# Tuning a minibinder against a DUF493 protein, one side chain at a time

The target is a DUF493 domain-containing protein from Cytophagales, possibly one domain of it: MSTDHEEQIARFKEKLEAQHKFPGPYLFKFIVPSAKIAELKGKVLKGVSWIEKPSRNGRFVSLTAKVRVKSSDEVIQVYQKAKEVEGLMSL

The starting binder is a 77-residue helical miniprotein: QPSAADRLEIMELFMEQVEEDENLSELQRENKVSQMISLFFSTIKRIKKEPLSEKEKRKILARLYKLFFKFIKKLLQ

Folding the sequences together gives this model.
């Protein structure tokens, strides 16, 4: 329910701020179906350099970007937009 | 829905991402363990549903266990 979702985001934000300095570097790692690479890049972290590593059969790809983020809210917004991509996994 | 073989491919990529992370926070480490355990068991359930020969099931299971124990060994270092 929406209250539980808001509480989960708040707890995640607290842990994020406790363990990372903002502003500062943050490492985003995603796994998406290969067909979804362009969709992900169009939704999040525009203009960054991605490291791409395809799976053995080429159906999935690991995407990594190290970016300077201004706040924990920016990190959360990236994850929220990334979740719109069907089949995405994030670390 | 990803097949059992697709899930193994995802597990391999997940392993590579974990091996590349030198400065994991406590939060990130906990999430990675939880996700790998979830992926391991969901793959076992998927194997039972797929119309695979017993030979194919054994090959996928052997690979699955190899990947999972490699993950656990890495985290215990």
């Amino acid at each position: 329910m929406s209250t539980d979702h808001e509480e989960q985001i708040a707890r995640f934000k607290e842990k994020l701020e406790a363990q990372h300095k903002f502003p500062g570097p943050y490492l985003f790692k995603f796994i998406v179906p290969s067909a979804k690479i362009a969709e992900l890049k169009g939704k999040v972290l525009k203009g960054v350099s991605w490291i791409e590593k395809p799976s053995r059969n080429g159906r999935f790809v690991s995407l990594t970007a190290k970016v300077r983020v201004k706040s924990s809210d920016e990190v959360i917004q990236v994850y929220q937009k990334a979740k719109e991509v069907e089949g995405l996994m994030s670390l | 829905q990803p097949s059992a073989a697709d899930r193994l491919e995802i597990m391999e990529l997940f392993m590579e991402q974990v091996e590349e992370d030198e400065n994991l926070s406590e939060l990130q480490r906990e999430n990675k363990v939880s996700q790998m355990i979830s992926l391991f068991f969901s793959t076992i359930k998927r194997i039972k549903k797929e119309p695979l020969s017993e030979k194919e099931k054994r090959k996928i299971l052997a690979r699955l266990y190899k990947l999972f124990f490699k993950f656990i060994k890495k985290l215990l270092q």

The binder's first helix lies across the target's strands, meeting Lys29, Ile31, Phe60 and Ser62, and alongside the loop from Ser55 to Arg59. Its second helix reaches the target's Lys15, Gln19 and tail, which ends at Leu91.

Every structure and every shift in binding here is computed, not measured. Each round makes one change to the incumbent, the best design so far, and is judged against it.

## Round 1: Phe14Tyr

Is Phe14Tyr predicted to improve recognition of the target?

Result: No, recognition is essentially unaffected. In the binder's first helix, phenylalanine rests against the target's Ile31 and Leu91. Tyrosine keeps Ile31, trades Leu91 for Met89 and Ser90, and hydrogen-bonds to the Ser90 backbone. The exchange appears even, so the starting design stays.

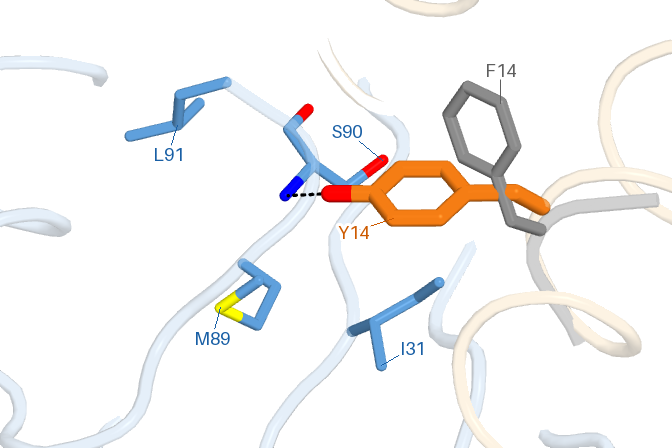
Phe14Tyr, with the old side chain in gray, the new one in orange, and the target's Ile31, Met89, Ser90 and Leu91 in blue. Each close-up shows one of several predicted models, with close polar atoms joined by dashes; the text goes by what most predictions agree on, which may be fewer bonds.

## Round 2: Ile10Pro

Does the binder bind better in the model with Ile10Pro?

Result: No, much worse. Isoleucine touches the target's Phe60 and Met89, while proline reaches only Phe60. Proline also lacks the backbone NH that helices rely on, so strain in the first helix is a likely cause.

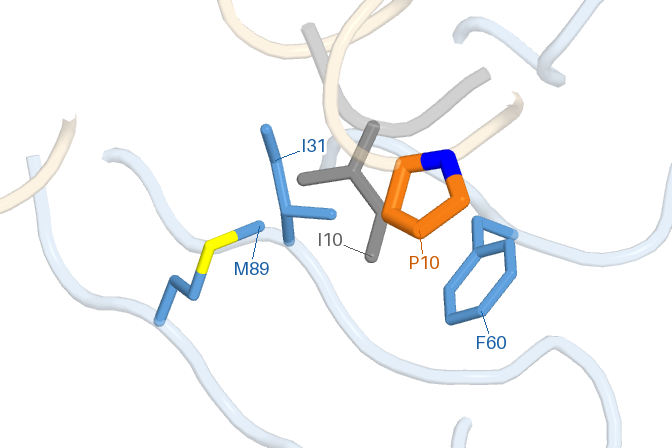
Ile10Pro near the target's Ile31, Phe60 and Met89.

## Round 3: Gln35Tyr

Is Gln35Tyr predicted to strengthen or weaken binding?

Result: Neither. This second-helix glutamine hydrogen-bonds to the backbone of the target's Ser90. Tyrosine gives that up and leans on Met89, which may compensate.

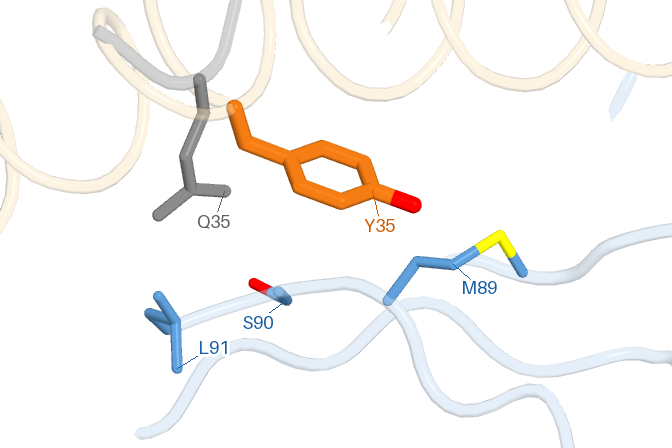
Gln35Tyr beside the target's Met89, Ser90 and Leu91.

## Round 4: Gln28Tyr

What is the predicted effect of Gln28Tyr on binding?

Result: None. Also in the second helix, this glutamine only grazes the target's Tyr26, and its replacement only grazes Gln19 and Leu91. The ring apparently finds little surface to cover.

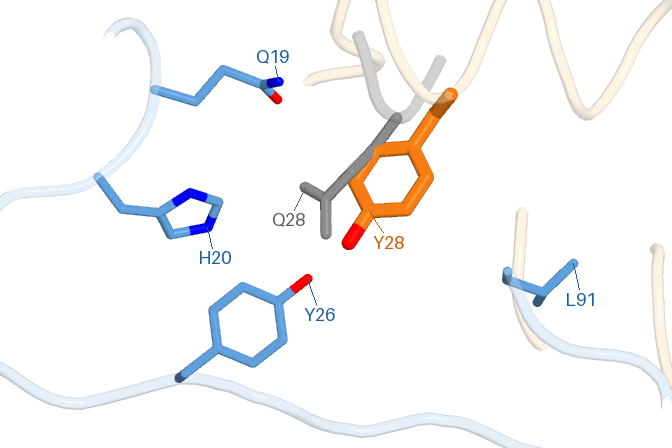
Gln28Tyr with the target's Gln19, His20, Tyr26 and Leu91.

## Round 5: Leu27Phe

Predicted gain, loss or no change from Leu27Phe?

Result: No change. From the second helix, leucine touches the target's Phe12 and Lys15 and makes a backbone hydrogen bond with Gln19. Phenylalanine adds contact with Leu16 and lies against Gln19 without that bond, to no net benefit.

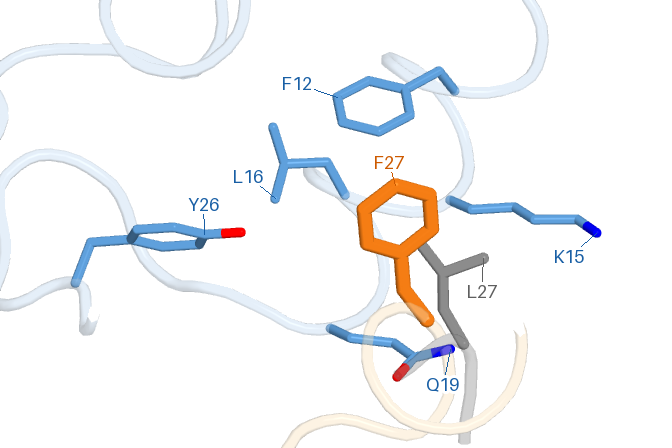
Leu27Phe among the target's Phe12, Lys15, Leu16 and Gln19.

## Round 6: Pro2Phe

Does Pro2Phe improve the modelled recognition of the target?

Result: Yes, recognition improves. Proline, in the binder's opening loop, makes no lasting contact. Phenylalanine settles against the target's Pro33, Phe60 and Gly87, a largely nonpolar patch well suited to an aromatic ring. The binder's Glu9 also gains hydrogen bonds to the target backbone at Gly58 and Arg59. Covering that patch probably drives the gain, and this design becomes the incumbent.

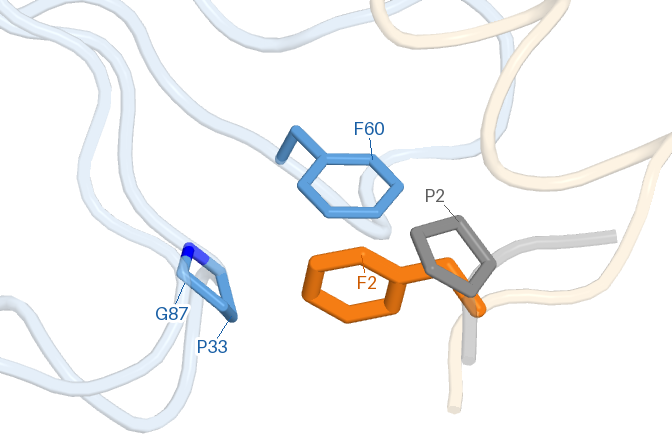
Pro2Phe with the target's Pro33, Phe60 and Gly87.

## Round 7: Glu9Phe

Is the binder expected to bind better with Glu9Phe?

Result: No, far worse. This first-helix glutamate hydrogen-bonds to the target's Ser55 and the backbone of Asn57, Gly58 and Arg59. Phenylalanine loses those bonds and sits against Pro54, Ser55 and Phe60, while the binder's Gln17 loses its hydrogen bonds to the target's Lys29 and Ser62. The bulky ring may be pushing the helix out of position.

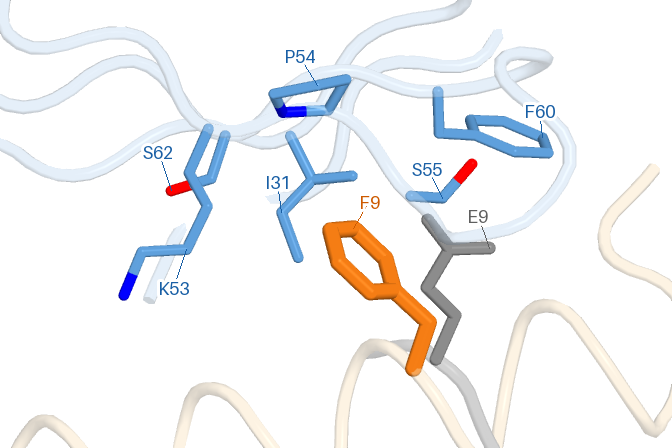
Glu9Phe, with the old binder laid onto the new pose, near the target's Pro54, Ser55, Phe60 and Ser62.

## Round 8: Gln1Glu

Does the prediction for Gln1Glu show stronger or weaker binding?

Result: Neither, it stays about the same. The binder's first residue merely brushes the target's Glu86, and as glutamate it has no steady partner. There seems to be little at stake here.

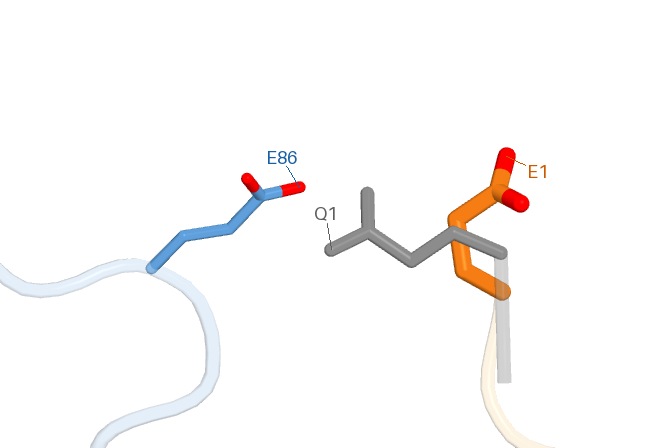
Gln1Glu and the target's Glu86.

## Round 9: Asp21Met

What verdict sums up the computed effect of Asp21Met on binding?

Result: Improvement, and a large one. In the loop after the binder's first helix, aspartate forms a salt bridge with the target's Lys29. Methionine lies against that lysine instead. Lysine has a long hydrocarbon stem, and covering it may be worth more than pairing with its charge, since charged groups pay to shed water. The new incumbent carries Pro2Phe and Asp21Met.

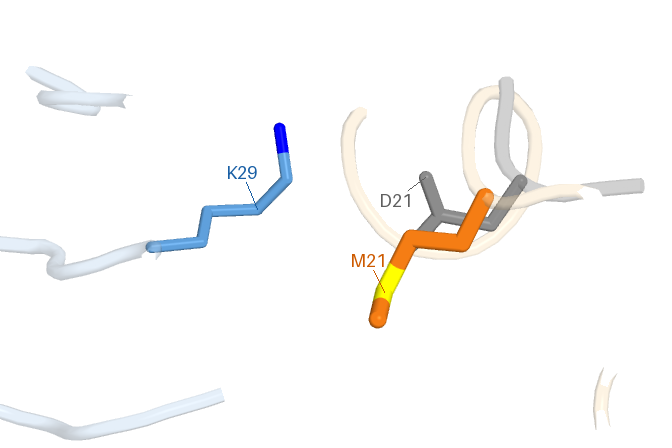
Asp21Met beside the target's Lys29.

## Round 10: Lys32Tyr

Gain, loss or no change in predicted binding from Lys32Tyr?

Result: No change. This second-helix lysine already rests on the target's Leu91. Tyrosine keeps the contact and adds a hydrogen bond to the Leu91 backbone, which may simply replace one with water.

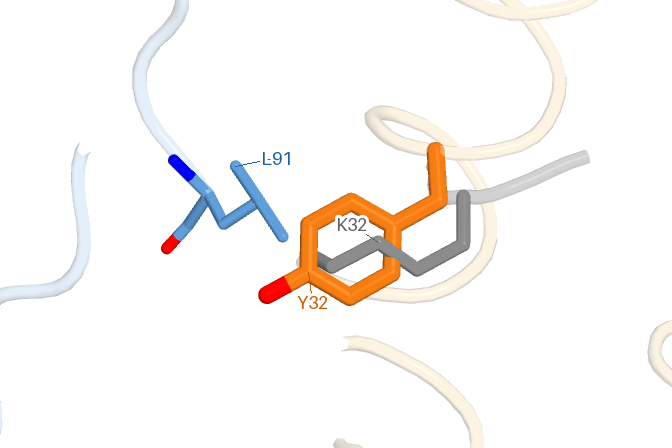
Lys32Tyr beside the target's Leu91.

## Round 11: Gln35Met

Is Gln35Met expected to improve recognition of the target?

Result: No, recognition worsens sharply. Methionine keeps glutamine's contact with the target's Met89 but loses the hydrogen bond to the Ser90 backbone. The binder's Glu9 also loosens its hold on the target's loop. Tyrosine lost the same Ser90 bond harmlessly, though in the starting design, so that loss alone is an incomplete explanation.

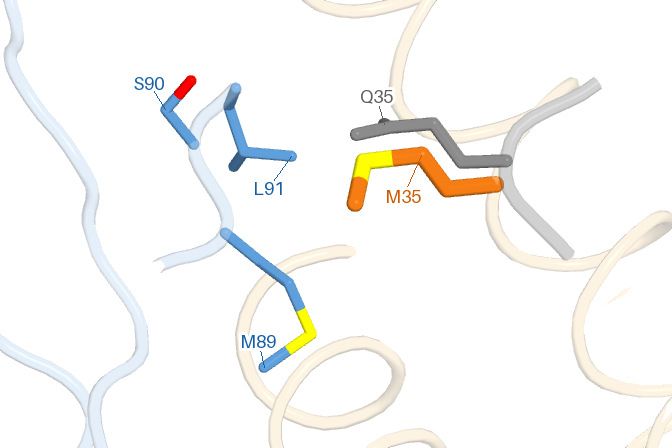
Gln35Met near the target's Met89, Ser90 and Leu91.

## Round 12: Gln17Glu

Is the binder predicted to bind better with Gln17Glu?

Result: No, about the same. This first-helix glutamine hydrogen-bonds to the target's Lys29 and Ser62. Glutamate has the same reach, keeps the Ser62 bond and forms salt bridges with Lys29 and Lys53, yet the charge brings no clear advantage.

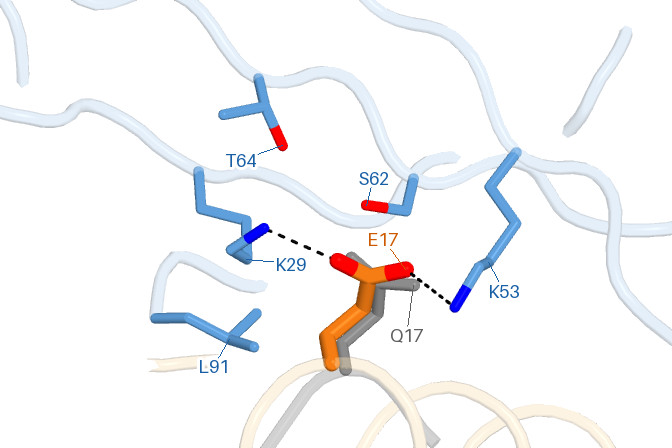
Gln17Glu among the target's Lys29, Lys53 and Ser62.

## Round 13: Ser25Thr

Does Ser25Thr strengthen or weaken the modelled binding?

Result: Neither. This loop serine hardly reaches the target's Gln19, and threonine makes no lasting contact, so the extra methyl group presumably has nothing to work with.

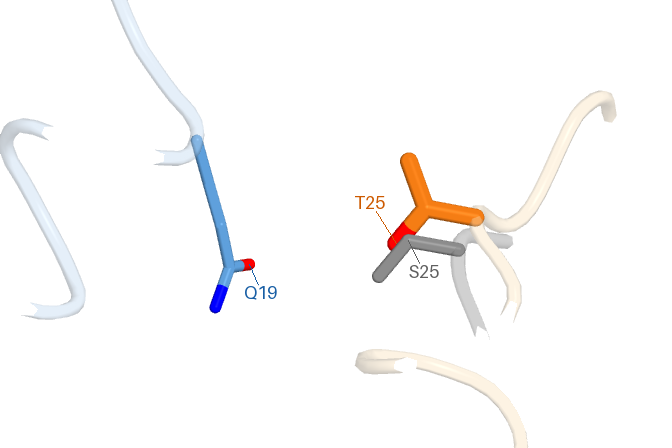
Ser25Thr and the target's Gln19.

## Round 14: Leu13Ile

What does Leu13Ile do to predicted binding?

Result: Nothing. From the first helix, leucine nestles among the target's Ile31, Ser55, Phe60, Val61 and Ser62. Isoleucine keeps all but Phe60, suggesting that this spot accepts either shape of a mid-sized hydrophobic side chain.

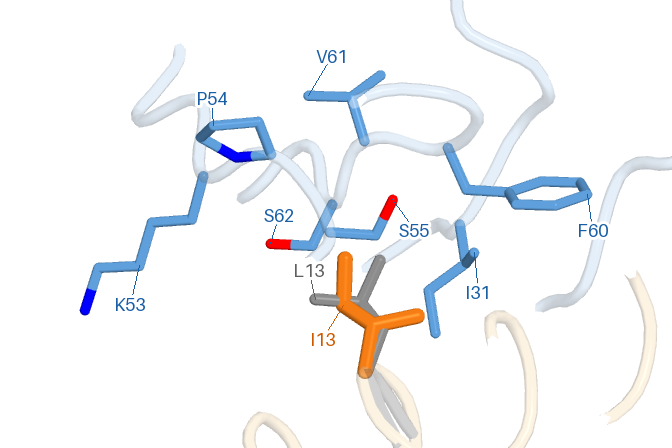
Leu13Ile with the target's Ile31, Ser55, Phe60, Val61 and Ser62.

## Round 15: Glu9Leu

Does the model show a gain, a loss or no change from Glu9Leu?

Result: No change. Leucine gives up glutamate's hydrogen bonds to the target's loop but fits against Arg56, Asn57 and Phe60. Those bonds are evidently replaceable, which points to size or shape as phenylalanine's problem in round 7.

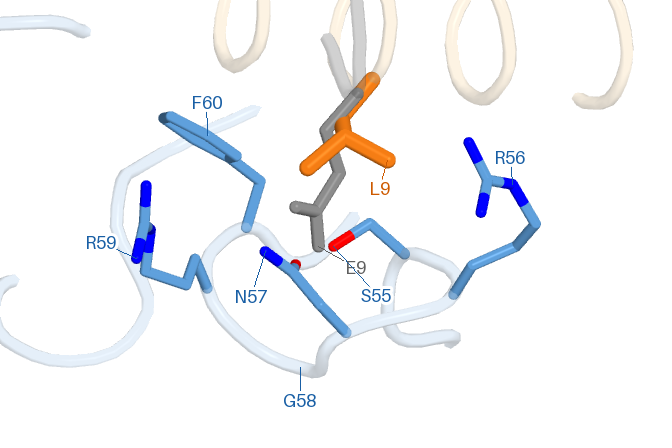
Glu9Leu along the target's Ser55 to Phe60.

## Round 16: Phe14Tyr

Does Phe14Tyr improve predicted recognition in the current incumbent?

Result: No, recognition is again unaffected. Phenylalanine now touches the target's Met89 and Leu91, and tyrosine keeps both while adding Ile31. Either ring seems to serve this hydrophobic surface.

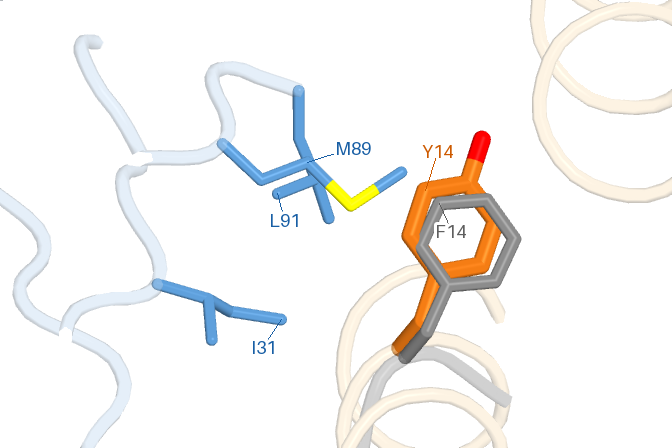
Phe14Tyr with the target's Ile31, Met89 and Leu91.

## Round 17: Glu12Trp

Does the binder bind better with Glu12Trp, according to the prediction?

Result: No, much worse. This first-helix glutamate forms a salt bridge with the target's Arg56, whereas tryptophan lies against Ser55 and Arg56. The binder's Glu9 turns to Arg56, abandoning the target backbone at Gly58 and Arg59, and the binder's Phe2 slips off the target's Pro33. Both lost charge and added bulk could contribute.

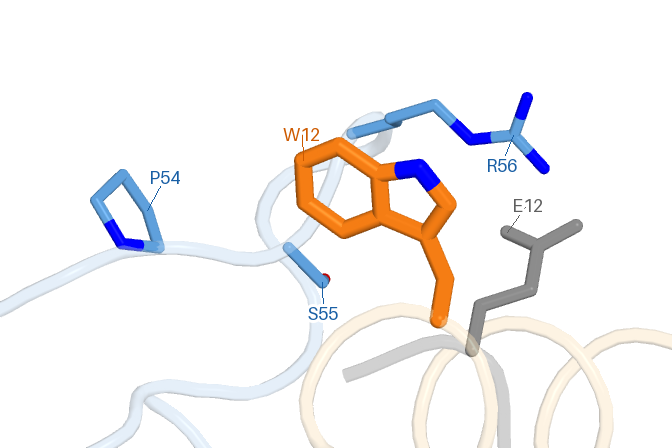
Glu12Trp near the target's Pro54, Ser55 and Arg56.

## Round 18: Gln17Asp

Is Gln17Asp predicted to strengthen or weaken binding?

Result: It is predicted to weaken it greatly. Aspartate forms a salt bridge with the target's Lys29 but loses glutamine's contact and hydrogen bond with Ser62. Glutamate carries the same charge and was tolerated, so the shorter reach is the likely culprit.

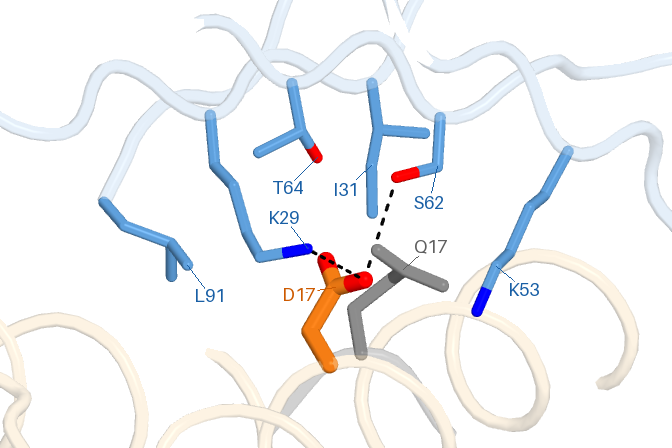
Gln17Asp with the target's Lys29, Lys53 and Ser62.

## The final design

The best design carries Pro2Phe and Asp21Met. It is predicted to bind far better than the start, with a confidently modelled interface: QFSAADRLEIMELFMEQVEEMENLSELQRENKVSQMISLFFSTIKRIKKEPLSEKEKRKILARLYKLFFKFIKKLLQ

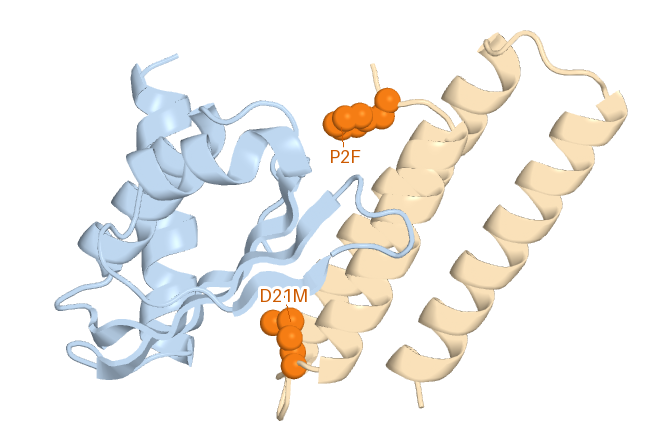
The final complex, with the target in pale blue, the binder in pale orange and the side chains that differ from the start as orange spheres.

## What this target wants

The predictions favor nonpolar contacts at both ends of the binder's first helix: phenylalanine at position 2, over the target's Pro33 and Phe60, and methionine at 21, against the target's Lys29. Between them, isoleucine at 10, leucine or isoleucine at 13, and phenylalanine or tyrosine at 14 cover the target's strands and tail.

The polar positions appear to depend on fit. Binder position 17 favors glutamine or glutamate, long enough to reach the target's Ser62. Position 12 does well with glutamate facing the target's Arg56, and position 9 accepts glutamate or leucine. In the second helix, glutamine at 35 is worth keeping against the target's Met89 and Ser90.

The predictions argue against proline at binder position 10, large rings at 9 or 12, aspartate at 17 and methionine at 35. They offer little reward for the changes tried at 1, 25, 27, 28 and 32, and an extra hydrogen bond or salt bridge is no guarantee of better predicted binding.